Client: The target is the (2Fe-2S)-binding protein from Rhizorhabdus dicambivorans.

Target sequence: MLAADRQSHPMPGEIVPEQKFVPTISFTDVPSGKYVRHVVEGHDLLISRLRDDIYVVENLCSHQRQPLARGRIVGGSIACPVHGGMFDLRTGCAVKFPASRPIRIYASRVVDGIVEVDVGGA

Starting nanobody, numbered sequentially: EVQLVESGGGLVQAGGSLRLSCVASGITLGRYASAWYRQPPGNERDWVATIIGGRLFYADSVKGRFTVSRDNAKNTLYLQMNSLEPEDTATYYCWDNRSRIWGQGTLVTVSS

Here is the predicted structure of the unmutated complex.
């Protein structure tokens, strides 16, 4: 999605706005069951690996806007280190009180061993 | 100015099907994560399905019966619900991960 509120309306034969995948870190820099914090183009990300899949979430707990970094991964979720609210790393869902609102998640892919994250050019 | 409007809810017999729609304005859904949640009567809002970057995720209770999809040309998120059960009775909400807003909800009632 482009910058806030700019709408690209479809037309016959039109170009759908492209995703904006940016390179980040090597896939092998993220051990299975772990995550690495990475900042790119103003996005503060946690790049996690669950088995061989990469999942990317914002480094911001939706409860009181605290960083999620230093939180532990438990059963595919990350626990906020401040108050223990938990979020599913695949979907951003709040799964344990006091978390109640989902966190932002980002599309990702691995190209030639590098994790790319769609930060949306908007 | 960002709005999500759900529709397609109603009363349906168990075993039946419904398709829910969520039309977005003020944002383009196709670039970001979109999700369906539901709130059964007297209960908390539960996650149902998420679409992000060509990946689809479903709650265990709906796998194989529900399908989430997105039509970029119509800026619309869909939830196809098949083999409906009374336990699927809930208000269904659309969620946009970028704007962090909810729609107003559409009620689905599944009778036995």
């Amino acid at each position: 999605m482009l910058a806030a509120d700019r709408q690209s309306h479809p037309m016959p034969g039109e170009i759908v706005p492209e995703q904006k995948f940016v390179p980040t870190i090597s896939f092998t820099d993220v051990p299975s069951g772990k995550y690495v914090r990475h900042v790119v183009e103003g996005h503060d990300l946690l790049i996690s690996r669950l088995r061989d899949d990469i999942y990317v979430v914002e480094n911001l707990c939706s409860h009181q806007r605290q960083p999620l970094a230093r939180g532990r991964i438990v059963g595919g979720s990350i626990a906020c280190p401040v108050h223990g609210g938990m979020f599913d790393l695949r979907t951003g869902c709040a799964v344990k009180f006091p978390a109640s609102r989902p966190i932002r998640i980002y599309a990702s892919r691995v190209v030639d061993g590098i994790v790319e994250v769609d930060v949306g050019g908007a | 100015e960002v709005q999500l409007v759900e529709s397609g809810g109603g009363l349906v017999q168990a075993g039946g099907s419904l398709r829910l729609s969520c039309v977005a304005s003020g944002i383009t859904l196709g670039r970001y994560a979109s999700a369906w949640y539901r709130q059964p009567p007297g209960n908390e809002r539960d996650w149902v399905a998420t679409i992000i970057g060509g990946r689809l995720f479903y709650a265990d209770s709906v796998k194989g019966r529900f399908t989430v999809s997105r039509d970029n040309a119509k800026n619309t998120l869909y939830l196809q619900m098949n083999s409906l059960e009374p336990e699927d009775t809930a208000t269904y909400y659309c969620w946009d991960n970028r704007s962090r807003i909810w729609g107003q909800g559409t009620l689905v009632t599944v009778s036995s």

Consultant: The interfaces are predicted structures, and every shift in binding is a computational model's assessment of them, not a measurement.

Client: What does F57L do in the binder's CDR2?

Consultant: Computed binding is about level, so the starting design remains the parent. F57 rests against the target's Y55, R90 and T91, while leucine keeps only R90. Elsewhere, binder R98 gains a hydrogen bond to the backbone of target G121. A smaller hydrophobic side chain appears adequate here.

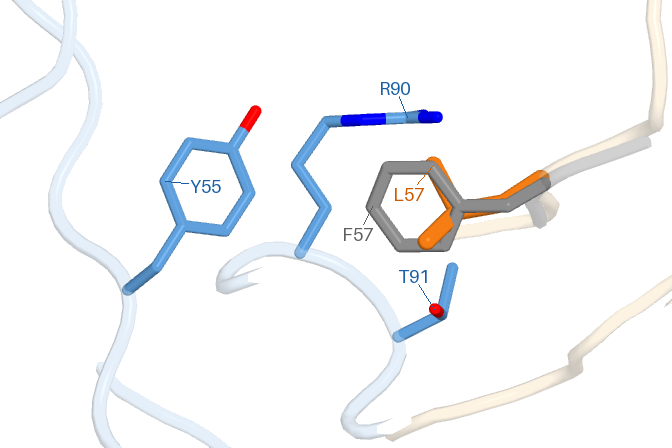
F57L beside target Y55, R90 and T91, with the old side chain gray, the new one orange and target residues blue. The close-ups each come from a single predicted structure, whose polar contacts are dashed; the discussion ignores those that don't recur across predictions.

Client: And W95K, in CDR3?

Consultant: That candidate ranks far worse. The parent's W95 lies against target P102, and with lysine the binder cannot be placed reliably. Aromatic rings stack well on proline, and a flexible, charged chain is probably a poor substitute.

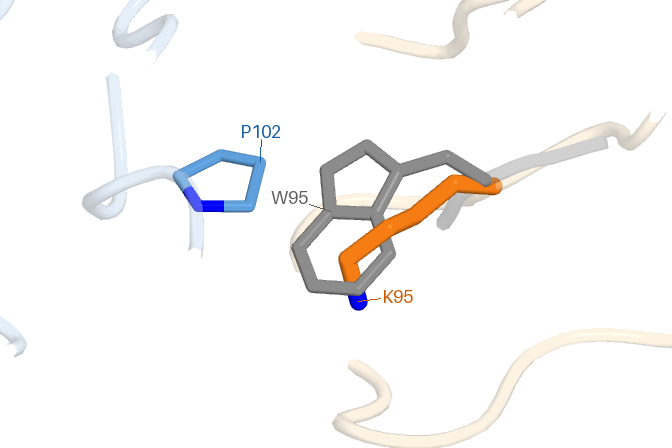
W95K laid onto the parent's pose, near target P102.

Client: What about T50Q in CDR2?

Consultant: Predicted affinity is much lower. Binder T50 only grazes the target's T91 and I105, yet glutamine leaves the complex without a dependable arrangement. Such light contacts don't explain the loss, though a longer side chain may lack room.

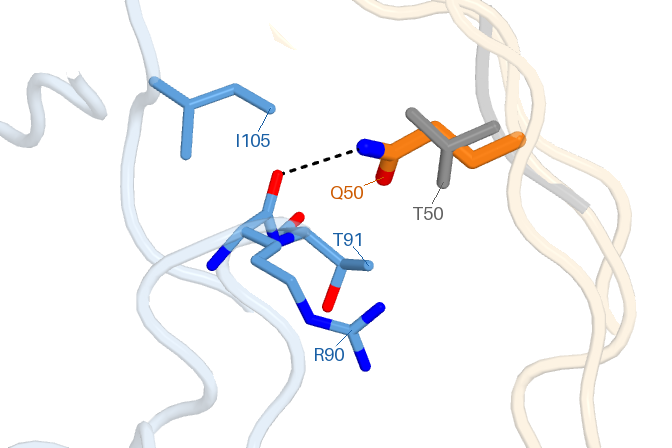
T50Q with target R90, T91 and I105.

Client: Suppose CDR1 takes R31M and A33Y together?

Consultant: Computed binding goes down sharply. In the parent, R31 hydrogen-bonds to the backbone of target E18, and A33 sits against target I105. Methionine cannot offer that bond, and tyrosine is far bulkier than alanine. With no trustworthy structure for the pair, this candidate cannot tell us which matters.

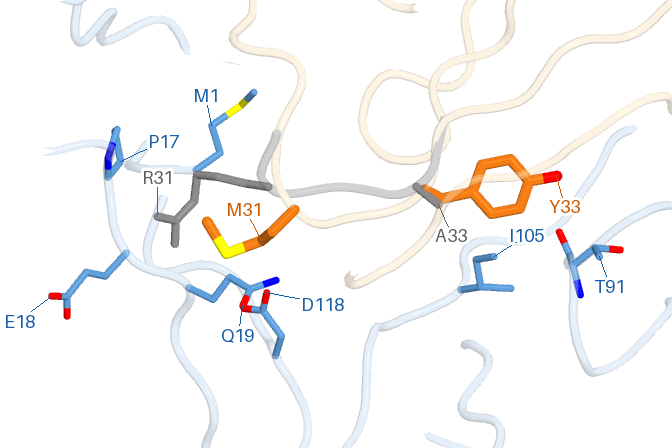
R31M and A33Y laid onto the parent's pose, with target residues including E18, T91 and I105.

Client: How do I27T and T28P fare, also in CDR1?

Consultant: They rank about the same as the parent and are not kept. Neither original residue holds a steady contact, nor does the new T27, but P28 reaches target P17. Binder R31 also gains a salt bridge to target D118, binder Y37 meets target P102, and binder R98 bonds to the backbone of target G121. Added contacts need not mean a better prediction.

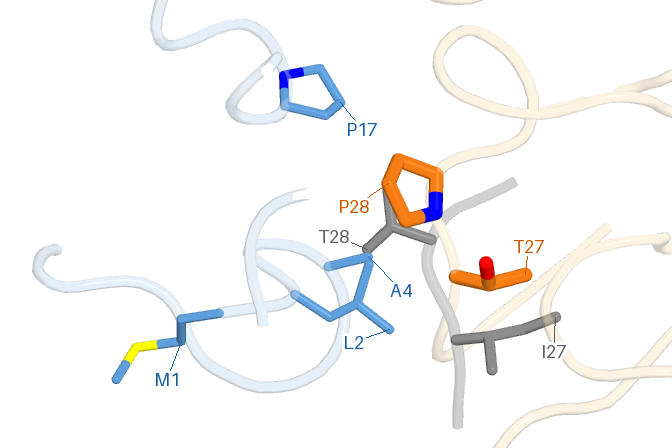
I27T and T28P near target M1, L2, A4 and P17.

Client: What happens with R55Y in CDR2?

Consultant: It is predicted to bind far more weakly. Binder R55 lies along the target's Y55 and donates a hydrogen bond to the backbone of target I54. The candidate's placement is uncertain, but a rigid ring may be unable to follow arginine's flexible path.

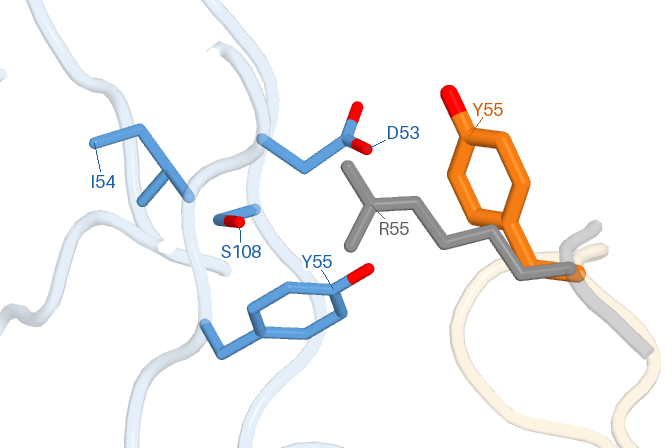
R55Y laid onto the parent's pose, beside target D53, I54, Y55 and S108.

Client: Back at binder position 57, what about F57D?

Consultant: It is far inferior by the score, and no reliable complex emerges. Phenylalanine covers the target's Y55, R90 and T91. Since leucine is tolerated, this patch seems to need nonpolar surface, and the nearby arginine apparently does not offset the cost of burying aspartate.

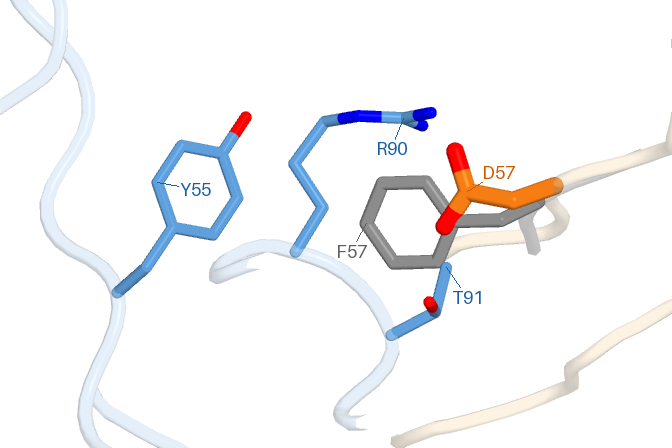
F57D with target Y55, R90 and T91.

Client: And A33Y by itself?

Consultant: It ranks far worse, again without a credible binding arrangement. Alanine's methyl group meets target I105, probably in a space too tight for tyrosine. This change alone is enough to produce a loss like the earlier pair's, while the effect of R31M remains unknown.

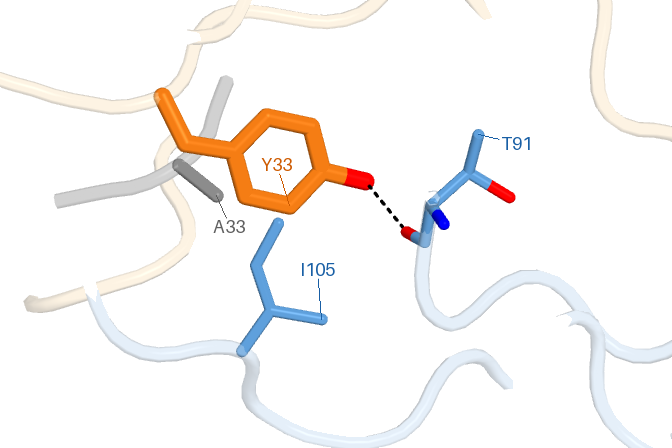
A33Y near target T91 and I105.

Client: What comes of R31N in CDR1 with R98Y in CDR3?

Consultant: Predicted affinity is higher, and this candidate becomes the parent. Binder N31 gives up arginine's bond to target E18 and only brushes target Q19 and A107. Where R98 bonds to the backbone of target A122, Y98 nestles among the target's I15, P17, R104 and G121, hydrogen-bonding to the G121 backbone.

The binder also shifts, so its G26 pairs backbone to backbone with target I15, and its I27 meets target I15 and P17. A ring plausibly suits this largely nonpolar patch, but the paired changes cannot be credited separately here.

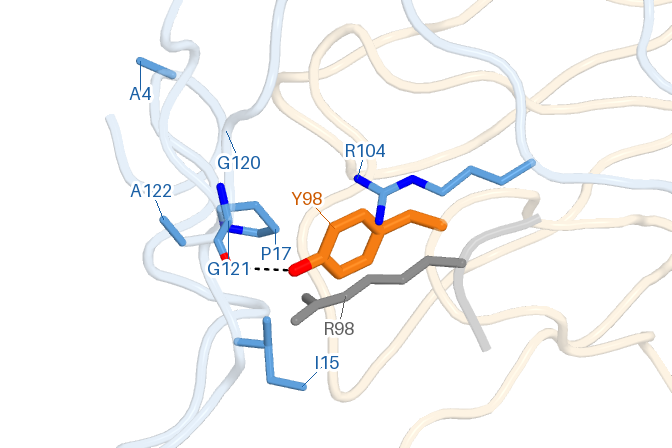
R98Y with target residues including I15, P17, R104, G121 and A122.

Client: On that parent, how about I52T in CDR2 with N97M in CDR3?

Consultant: Computed binding goes down steeply, and the binder's position becomes uncertain. Its I52 covers the target's I105, Y106 and A107, while its N97 touches target R104 and hydrogen-bonds to the backbone of target I103 and I105. Threonine offers less hydrophobic surface and methionine lacks the amide, so either could be responsible.

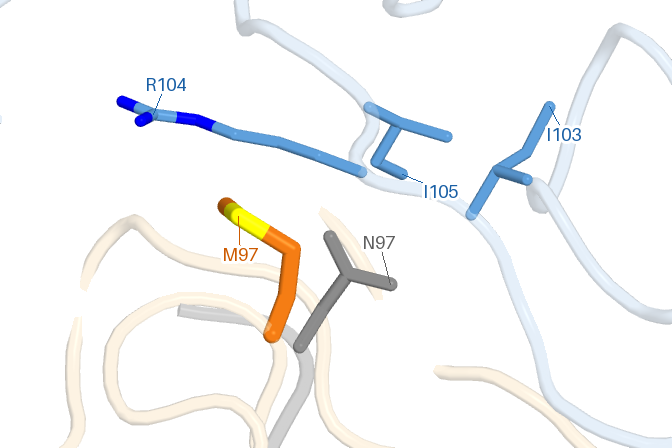
N97M beside target I103, R104 and I105.

Client: What does I52L do alone?

Consultant: Predicted affinity is essentially unchanged, and the parent stays. Leucine covers target I105, Y106 and A107 just as isoleucine does, suggesting that either branching pattern fits. Binder Y32 loses its contacts with target E18 and G120 at no evident cost.

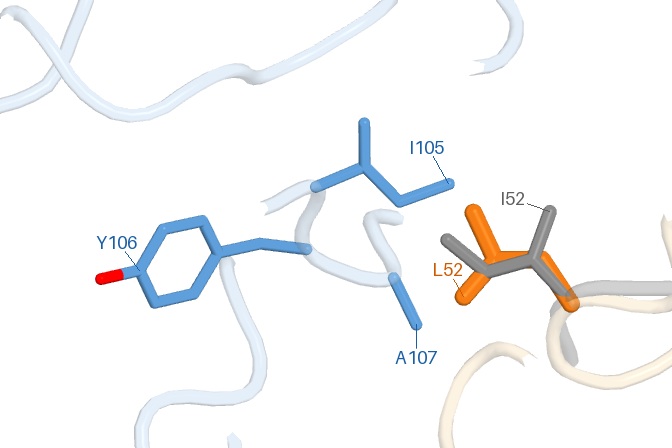
I52L with target I105, Y106 and A107.

Client: And Y98E?

Consultant: That is far inferior by the score, with no dependable model of the complex. It removes the ring that lies against the target's I15, P17, R104 and G121. Glutamate could in principle pair with R104, but its charge probably sits badly beside isoleucine and proline.

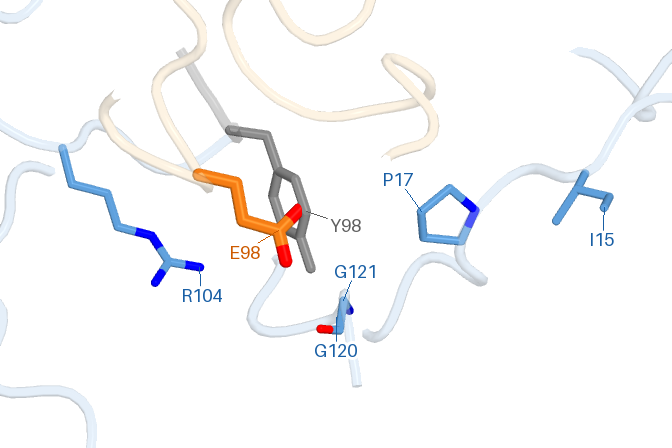
Y98E near target I15, P17, R104, G120 and G121.

Client: Next door in CDR3, what about N97I?

Consultant: The candidate is predicted to bind much more weakly and has no well-defined placement. Isoleucine's side chain cannot replace asparagine's hydrogen bonds to the backbone of target I103 and I105. Those backbone groups likely need a polar partner once the binder covers them.

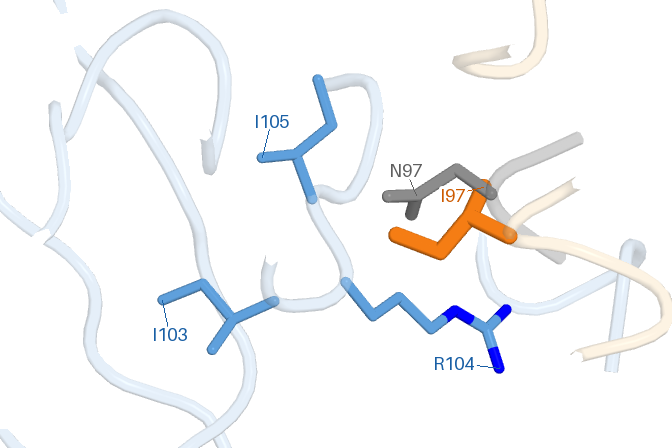
N97I with target I103, R104 and I105.

Client: How does N97D compare?

Consultant: It ranks about even with the parent, which keeps N97. Aspartate retains the bond to the backbone of target I105, though not the contacts with I103 and R104. Binder Y32 and Y98 lose some contacts, while binder R100 bonds to the backbone of target P102 and approaches the like-charged target R101 and R104. A short polar group reaching I105 may be the main requirement.

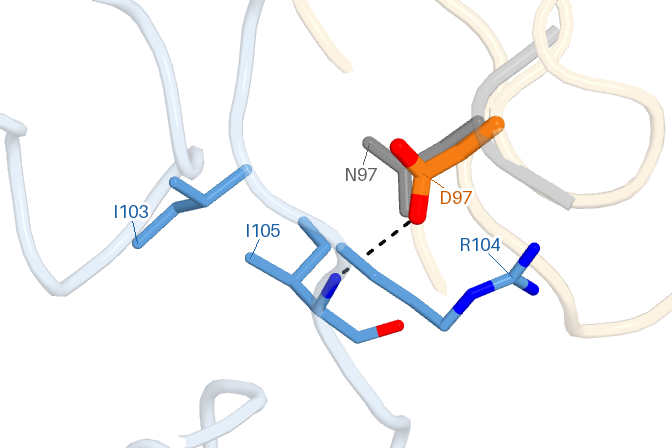
N97D beside target I103, R104 and I105.

Client: What is the effect of R100Q in CDR3?

Consultant: Computed binding goes up, making this the new parent. The salt bridge from R100 to target E58 disappears, but Q100 rests against target R104 and bonds through its own backbone to target R101. A neutral side chain may be more comfortable beside those arginines.

Other contacts move too. Binder Y32 gains hydrogen bonds to the backbone of target P17 and Q19, binder N97 loses its bond to target I103, and the Y98 side chain gives up packing against target R104 and bonding to target G121.

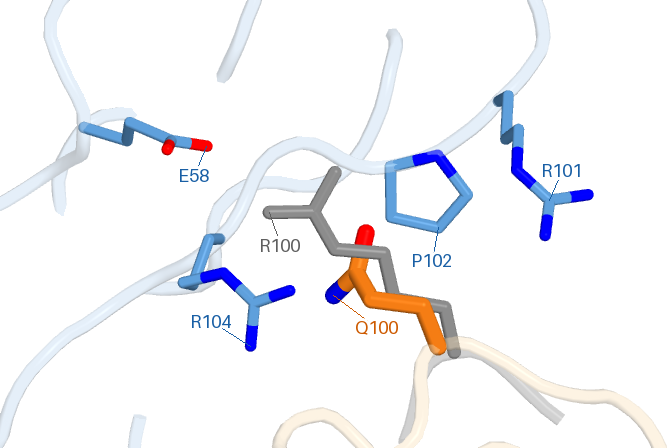
R100Q with target E58, R101, P102 and R104.

Client: And Y32G, in CDR1?

Consultant: It is predicted to bind more tightly and is carried forward. Binder Y32 hydrogen-bonds to the target backbone at P17, E18 and Q19 and leans on target P17, Q19, G120 and G121, whereas glycine only skims G121. The contacts don't explain the gain. Removing the ring might relieve crowding or let the loop relax, but that is conjecture.

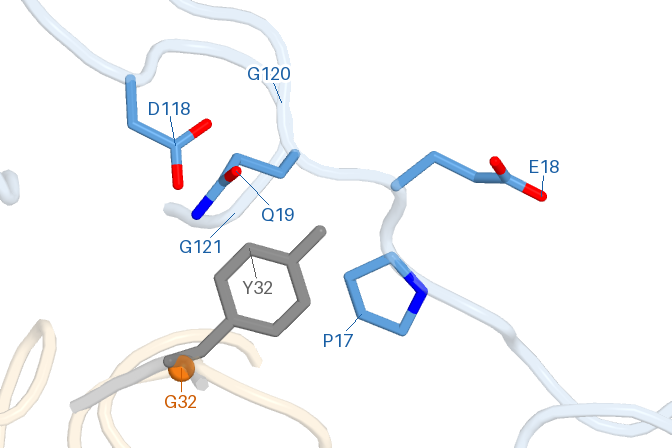
Y32G near target P17, E18, Q19, D118, G120 and G121.

Client: What about the same substitution in CDR3, Y98G?

Consultant: Predicted affinity is far lower. Glycine keeps the bond from its backbone to target R104, but loses the ring's packing against the target's I15, P17, G121 and A122. The binder shifts, and although its N97 regains the bond to target I103, its G26 and I27 let go of the I15 and P17 patch. The ring seems to help hold CDR1 there.

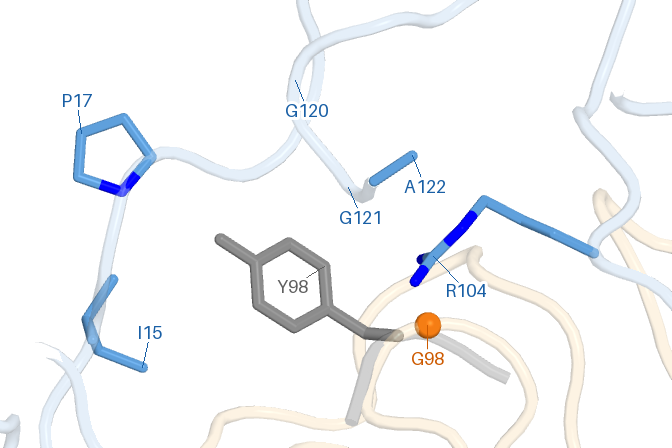
Y98G with target I15, P17, R104, G120, G121 and A122.

Client: And Y98R, restoring the starting residue?

Consultant: It ranks worse, so tyrosine stays. Arginine touches target G121 and hydrogen-bonds to the backbone of target E18 and G120, but leaves target I15 and P17. The binder shifts again, losing the same G26 and I27 contacts. This isolates a benefit of tyrosine over arginine, at least in the current parent.

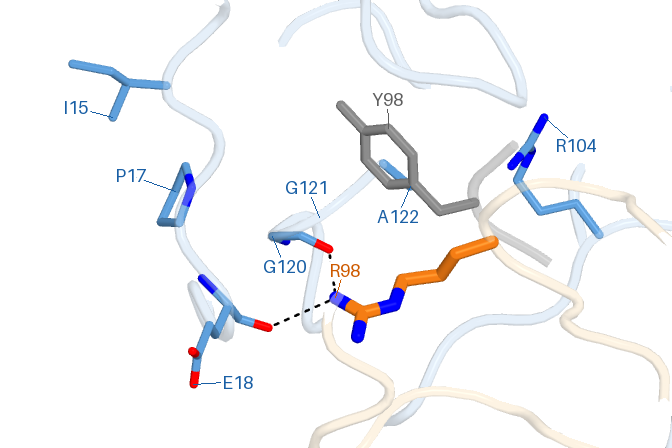
Y98R with target residues including I15, P17, E18, G120 and G121.

Client: How does R55P fare in CDR2?

Consultant: It is inferior by the score. In this parent, R55 both lies against and hydrogen-bonds to target Y55, while proline makes no lasting contact. Binder I52 also loses target Y106, and the backbone of binder T28 loses its bond to target E14. Proline probably lacks the reach and may distort the loop.

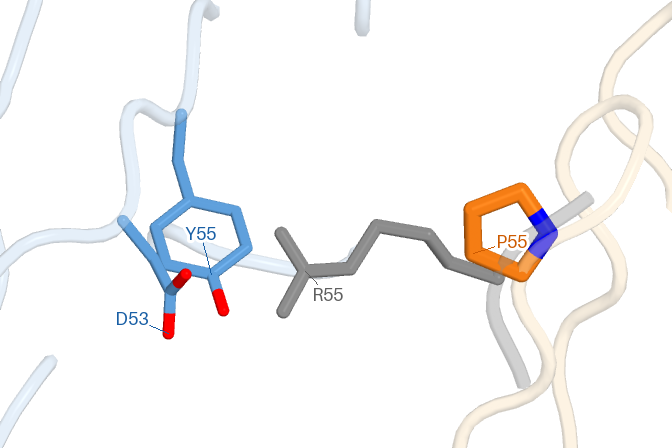
R55P beside target D53 and Y55.

Client: Which design is best overall?

Consultant: The one carrying R31N, Y32G, R98Y and R100Q. It ranks far better than the start, and its interface is predicted with confidence.

Final sequence: EVQLVESGGGLVQAGGSLRLSCVASGITLGNGASAWYRQPPGNERDWVATIIGGRLFYADSVKGRFTVSRDNAKNTLYLQMNSLEPEDTATYYCWDNYSQIWGQGTLVTVSS

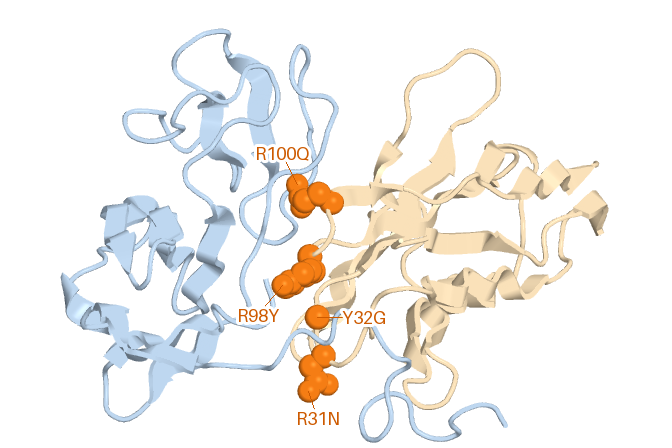
The whole final complex, with the target pale blue, the binder pale orange and side chains that differ from the start as orange spheres.

Client: So what does this target want from a binder?

Consultant: The predictions favor tyrosine at binder position 98, against the target's I15, P17, G121 and A122, with binder G26, I27 and T28 lining the target stretch from E14 to P17. Along the target's R101 to I105, they favor tryptophan at binder 95, a short polar residue at 97, and neutral glutamine over arginine at 100. The binder's framework adds Y37 and W102 against target P102, and W47 against target T91 and C93.

In CDR2, they favor hydrophobic side chains, with isoleucine or leucine at 52 against target I105 to A107 and phenylalanine or leucine at 57 near target R90. Arginine is preferred at 55, alongside target Y55. Small residues do best at binder 32, 33 and 50, although few alternatives are compared.

The changes to avoid, by these predictions, are added bulk at 33 or 50, lysine at 95, aspartate at 57, tyrosine or proline at 55, a hydrophobic side chain at 97, and loss of the ring at 98.